Researcher: This site on an archaeal TusA family sulfurtransferase mixes exposed hydrophobic side chains with acidic and basic ones, across helices and loops. How does a nanobody cover such a surface without stranding charges away from water?

The target sequence is MNIIDVRGDICPVPLLKCVKEIKKMKKGEILVVISDHPPAKRSIPIEMTEQGHKFKIYEKGPEFKIEIVVS

The starting nanobody is QVQLQESGGGLVQAGGSLRLSCAASGSSISNLAVGWYRQAPGKQREFVAISDDEIADYAGSVKGRFTISRDNAKNTVYLQMNSLEPEDTAVYYCNVQYDGREYWGQGTQVTVSA

Co-folded model of the target and the binder:
């Protein structure tokens, strides 16, 4: 399981870091992305869906986590 | 402080091509991620393409048709848009994160007619 903390990052960086980390990962591995930038809550799931990965979003106050299973 | 200026938009028929430019000043784009986003009237701004010095990535709706590239010597990022469709009609913006802040250009209009 890999964790990237992109709190404090804003467009276009959260998505870039997510894509770069997934390129290093194998099918079945889990990436957790921690963000506080609301636009990333929409753009990351759209890109993950297009790449065929499953994900869940968890919110706590101003932060959210996206748990991605690499396909 | 970074300033971004998009150019290259216009009116084009479906199936046509345009090349957008994002010229940066105030800081070098070397080692920076540069993104392209677009916003059609009445819709939320959506991701189109992103690159840094190592990788490029694309929204699924534009893969195979759009290509992002960069010329660090000219401090400029390009978006080559081929096989344009009416659904690509939008204002296109580039952006960067620099020094903890996001910077956006003013946008360039792309209109694709049937």
């Amino acid at each position: 399981m890999n964790i990237i903390d992109v709190r404090g990052d804003i467009c276009p960086v959260p998505l870039l870091k997510c894509v770069k980390e997934i390129k290093k990962m194998k099918k079945g591995e889990i990436l957790v992305v921690i963000s506080d930038h609301p636009p990333a809550k929409r753009s990351i799931p759209i890109e993950m869906t297009e790449q065929g990965h499953k994900f869940k979003i968890y919110e706590k106050g101003p932060e959210f986590k996206i748990e991605i299973v690499v396909s | 402080q970074v300033q971004l200026q998009e150019s290259g938009g216009g009116l084009v028929q479906a199936g046509g091509s345009l090349r957008l430019s994002c010229a940066a000043s105030g800081s070098s784009i070397s080692n920076l991620a540069v993104g392209w986003y677009r916003q059609a009237p009445g819709k939320q701004r959506e991701f189109v393409a992103i690159s840094d010095d190592e990788i490029a990535d694309y929204a699924g709706s534009v893969k195979g048709r759009f290509t992002i590239s960069r010329d660090n010597a000219k401090n400029t990022v390009y978006l080559q848009m081929n096989s344009l469709e009416p659904e690509d009609t939008a204002v296109y913006y580039c952006n960067v994160q620099y020094d903890g802040r996001e910077y956006w250009g003013q946008g360039t209009q792309v209109t694709v007619s049937a």

Modeller: We can judge that one substitution at a time, comparing each candidate with the incumbent, the best design so far. All structures here are modelled, and all outcomes are computed from them rather than measured. Numbering runs sequentially along each chain, not by an antibody scheme.

Researcher: What does I55D in the binder's CDR2 do?

Modeller: It is predicted to diminish binding greatly. I55 rests against the target's L16 and K20, whereas the aspartate candidate has no reliable placement. An acid might pair with lysine, but losing hydrophobic cover beside L16 probably costs more.

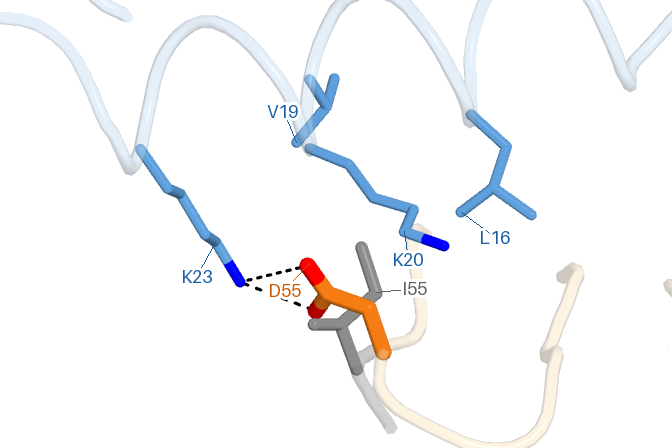
I55D near target L16, V19, K20 and K23, with the old side chain gray, the new one orange and target residues blue. The close-ups each come from a single predicted structure, whose polar contacts are dashed; the text follows the consensus of the predictions, so the two can differ.

Researcher: And D57Y, also in CDR2?

Modeller: That candidate is predicted to bind more tightly and becomes the incumbent. D57 touches target V19 but puts its negative charge near target E47. Tyrosine keeps the V19 contact, lies against E47 and hydrogen bonds to both E47 and Q51. The binder's F47 also gains contact with E47. Relief of repulsion and the new bonds plausibly both help.

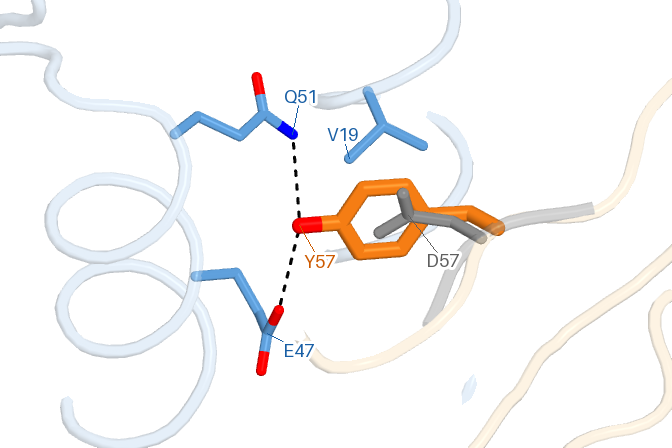
D57Y with target V19, E47 and Q51.

Researcher: How does I50V in CDR2 fare?

Modeller: It scores far above the incumbent and is carried forward with D57Y. Both side chains touch target P12 and L16, and binder E54 stops packing against target K20, so the contacts don't explain the gain. Perhaps having one carbon fewer eases a tight fit.

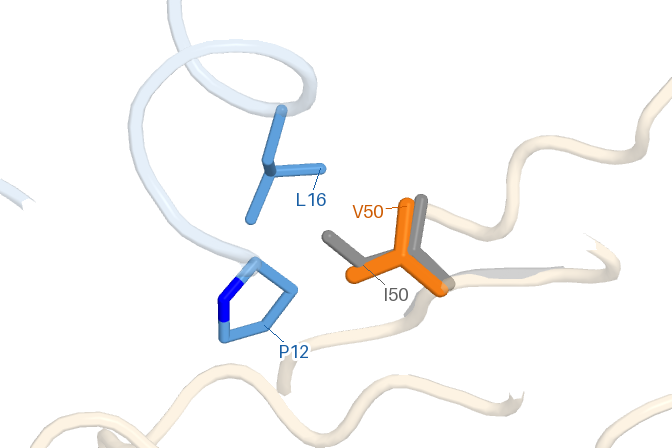
I50V with target P12 and L16.

Researcher: What about A33I in CDR1?

Modeller: The predicted effect is strongly negative. Alanine only grazes target P12, V13 and L16, and with isoleucine the complex cannot be modelled with confidence. Those neighbours are hydrophobic, but there may be no room for a branched side chain.

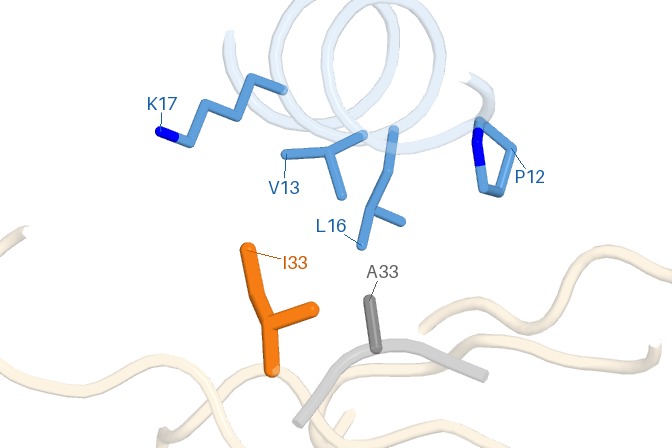
A33I beside target P12, V13, L16 and K17.

Researcher: What happens with A59L in CDR2?

Modeller: It scores far below the incumbent. Alanine and leucine alike just brush target E47, while binder E54 regains its packing against target K20. These contacts leave the drop unexplained.

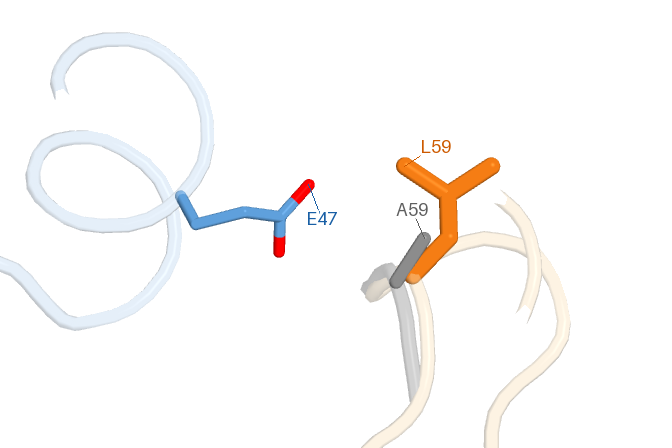
A59L with target E47.

Researcher: And N95T, in CDR3?

Modeller: This candidate is predicted to bind more weakly. N95 hydrogen bonds to the backbone of target C11 and sits against P12. Threonine keeps only the P12 contact, and binder Y37 loses its own contact with that proline. The shorter side chain probably cannot reach the backbone as the amide does.

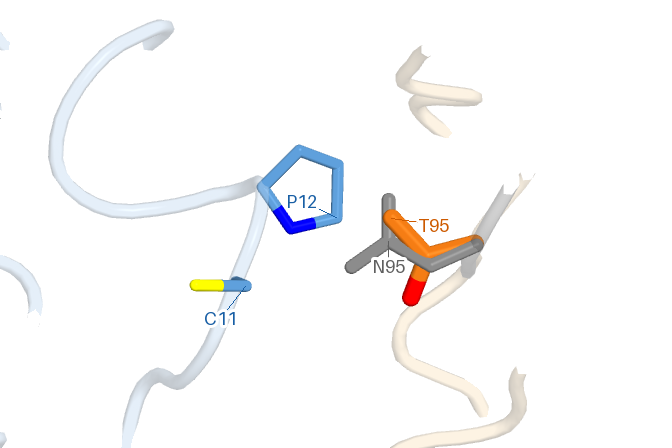
N95T with target C11 and P12.

Researcher: How does Y57F compare?

Modeller: It is a poorer predicted binder. Phenylalanine preserves the ring's contacts with target V19, E47 and Q51 and adds L15, but it has no hydroxyl to hydrogen bond with E47 and Q51. That suggests the bonds are worth more than the extra packing.

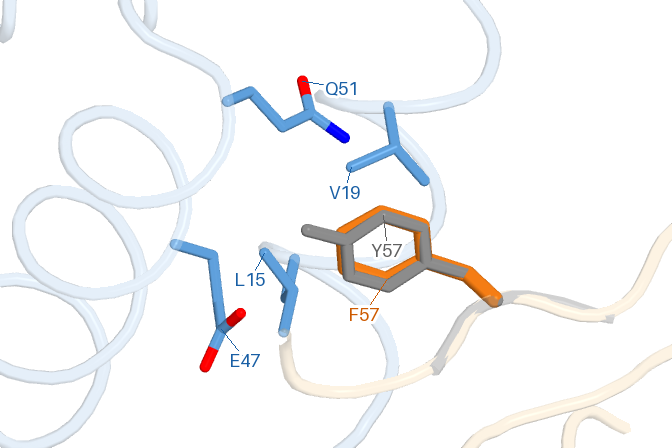
Y57F among target L15, V19, E47 and Q51.

Researcher: R101E reverses a charge in CDR3. What follows?

Modeller: Predicted binding is essentially unchanged, so the incumbent stays. Either residue merely skims target I10, and the charge presumably points mostly into water.

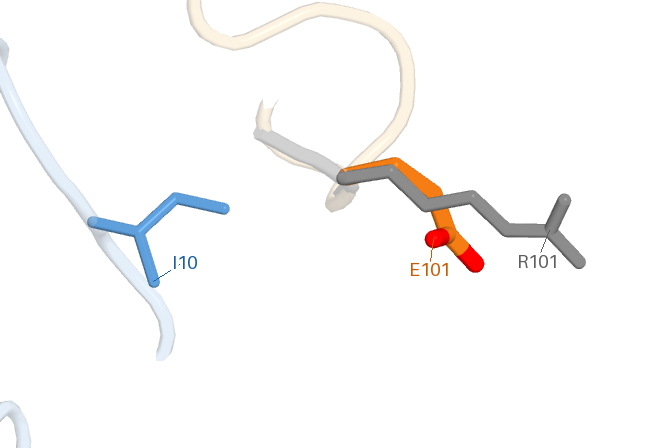
R101E with target I10.

Researcher: What does D52E in CDR2 do?

Modeller: It is predicted to bind far more weakly. D52 lies against target L16 and forms a salt bridge with K20, while glutamate yields no trustworthy arrangement of the complex. The charge is the same, so the extra methylene probably upsets a close geometric fit.

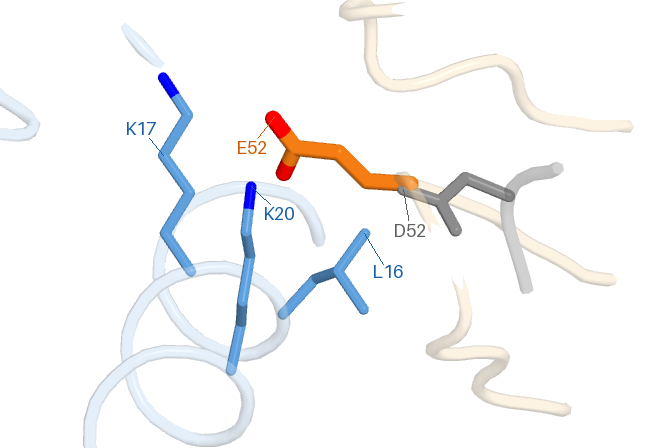
D52E near target L16, K17 and K20.

Researcher: And G35T, in CDR1?

Modeller: That scores far below the incumbent. Glycine hardly meets target P12, whereas threonine presses against it. Binder F47, E54 and Y57 gain contacts with target P12, K20 and L15, respectively. However, binder Y37 loses target C11 and P12, and binder Q44 loses its hydrogen bond to target R42. The added bulk seems to shift how the partners sit together.

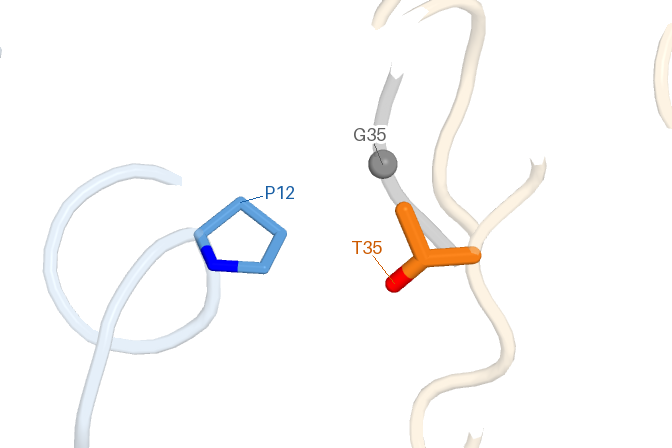
G35T with target P12.

Researcher: What is the outcome for Y57T?

Modeller: It is a much poorer predicted binder. Threonine still touches target V19 and hydrogen bonds to E47, but it gives up the packing against E47 and both interactions with Q51. Binder F47 also loses target E47. A hydroxyl apparently isn't enough without the ring's reach and surface.

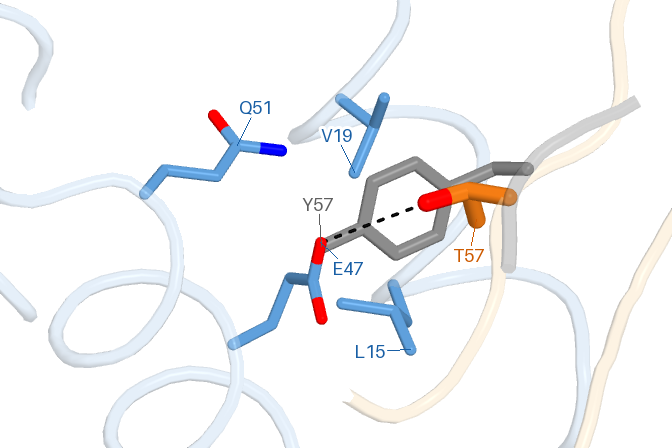
Y57T among target L15, V19, E47 and Q51.

Researcher: How about Q97G in CDR3?

Modeller: The predicted effect is negative. Q97 hydrogen bonds to target D9 and the backbone of I10, and nestles against I10 and V13. Glycine offers a backbone-to-backbone bond with target C11 instead, and binder N95 loses contact with target P12. The new bond seemingly cannot replace what the side chain supplies.

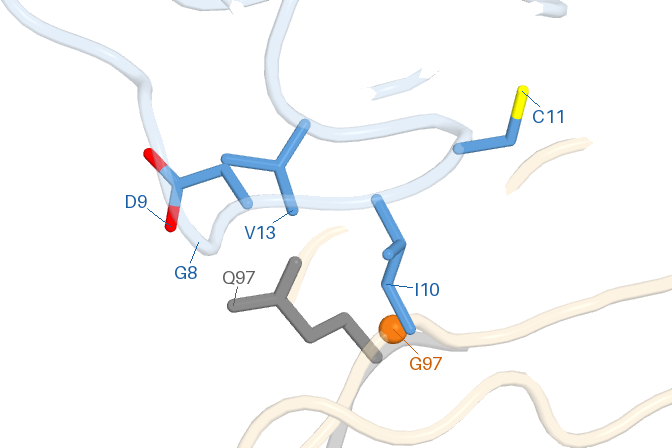
Q97G with target G8, D9, I10, C11 and V13.

Researcher: And I55Q?

Modeller: It is predicted to diminish binding sharply. Glutamine keeps isoleucine's contact with target K20 but not with L16. Binder Y57 picks up L16 while losing its packing and hydrogen bond with target E47, and binder F47 loses E47 too. Together with the aspartate result, this points to a need for hydrophobic bulk at binder position 55.

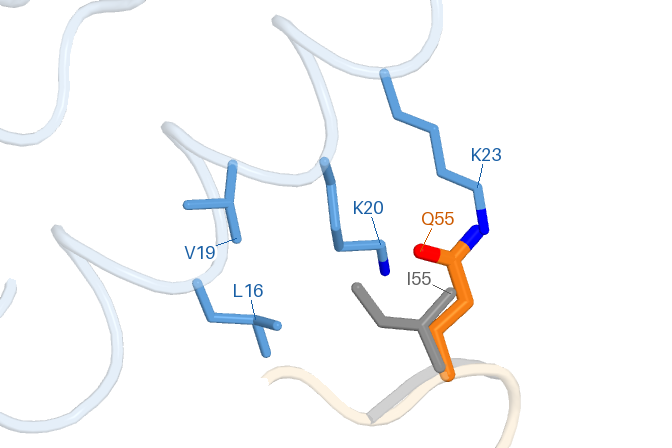
I55Q near target L16, V19, K20 and K23.

Researcher: What does G35A do?

Modeller: It scores far below the incumbent. Alanine makes real contact with target P12, which glycine only approaches, but binder Y37 and N95 both lose that proline. N95 also trades its hydrogen bond to target C11 for simple packing. As with threonine, a side chain here appears to push the target loop away from its other partners.

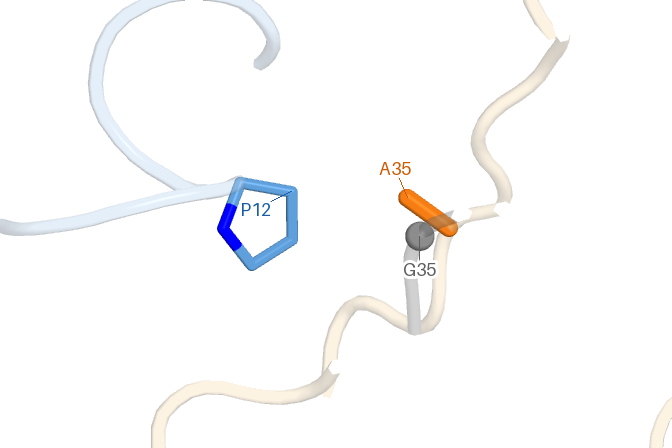
G35A with target P12.

Researcher: How does D52T fare?

Modeller: The predicted effect is strongly negative. Neutral threonine cannot reproduce aspartate's salt bridge to target K20, and the candidate's placement is too uncertain to tell whether the L16 contact survives. Given the glutamate result, both charge and length probably matter here.

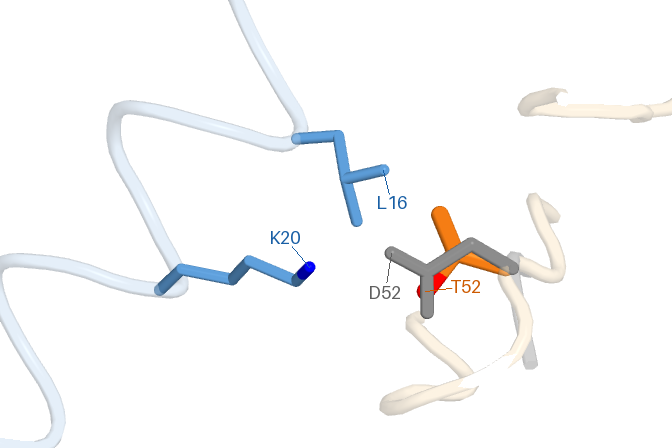
D52T laid onto the earlier design's pose, with target L16 and K20.

Researcher: What about Y58I in CDR2?

Modeller: It is predicted to boost binding, and joins D57Y and I50V in the incumbent. Neither tyrosine nor isoleucine does more than graze target E47, but the backbone of binder G60 gains a hydrogen bond to it. The benefit may therefore be indirect, through a small adjustment of the neighbouring backbone.

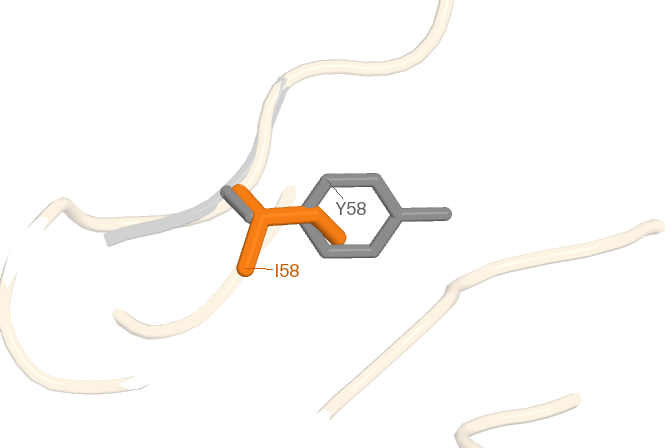
Y58I, with no target residue close enough to be drawn.

Researcher: And E102W in CDR3?

Modeller: That candidate is predicted to bind more weakly. Glutamate touches only target I10. Tryptophan reaches I10, C11, H37 and P39 and hydrogen bonds to the C11 backbone. The richer contacts don't explain the decline, and they show why contacts alone cannot rank designs.

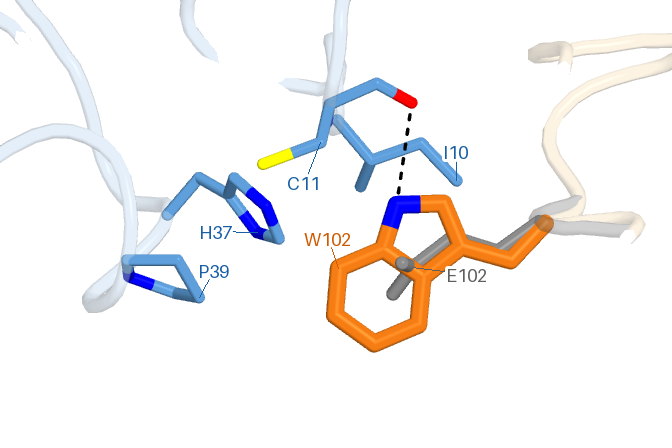
E102W with target I10, C11, H37 and P39.

Researcher: Which design comes out best overall?

Modeller: The one carrying I50V+D57Y+Y58I. It is predicted to bind far more tightly than the starting nanobody, and its interface is modelled with confidence.

Its sequence is QVQLQESGGGLVQAGGSLRLSCAASGSSISNLAVGWYRQAPGKQREFVAVSDDEIAYIAGSVKGRFTISRDNAKNTVYLQMNSLEPEDTAVYYCNVQYDGREYWGQGTQVTVSA

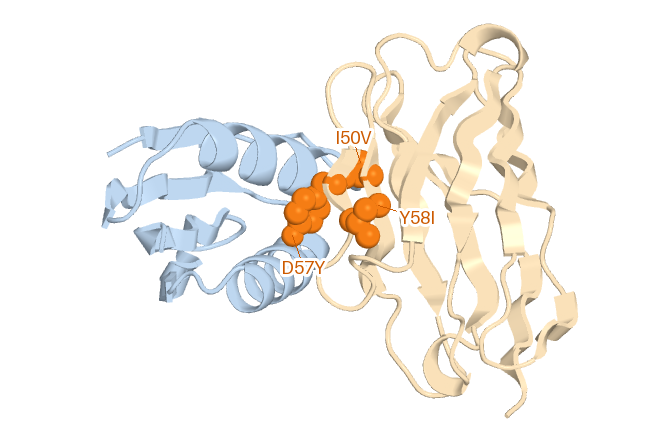
The whole final complex, with the target pale blue, the binder pale orange and the side chains of I50V+D57Y+Y58I as orange spheres.

Researcher: So what does this target want from a binder?

Modeller: The predictions favor closely fitted hydrophobic cover, with polar partners at the right distances. In the binder's CDR2, that means compact V50 over target P12 and L16, hydrophobic I55 against L16, K20 and K23, and the short acid D52 paired with K20, which binder E54 also bridges. Position 57 does best with tyrosine, whose ring covers target V19 while its hydroxyl can serve E47 and Q51. Isoleucine is preferred to tyrosine at 58, perhaps because it helps the binder's G60 backbone reach target E47.

Along the target loop from D9 to P12, the predictions favor keeping the amides of binder N95 and Q97, which bond to its backbone. The framework contributes too: Y37 meets target C11 and P12, F47 meets L15 and E47, and Q44 and R45 meet R42, although no candidate varies those positions.

The changes to avoid in the binder, on these predictions, are added bulk at 33, 35 and 59, polar residues at 55, a longer or neutral side chain at 52, aspartate at 57 beside target E47, and tryptophan at 102. Small residues deserve particular care, since even a methyl group added to G35 carries a large predicted cost.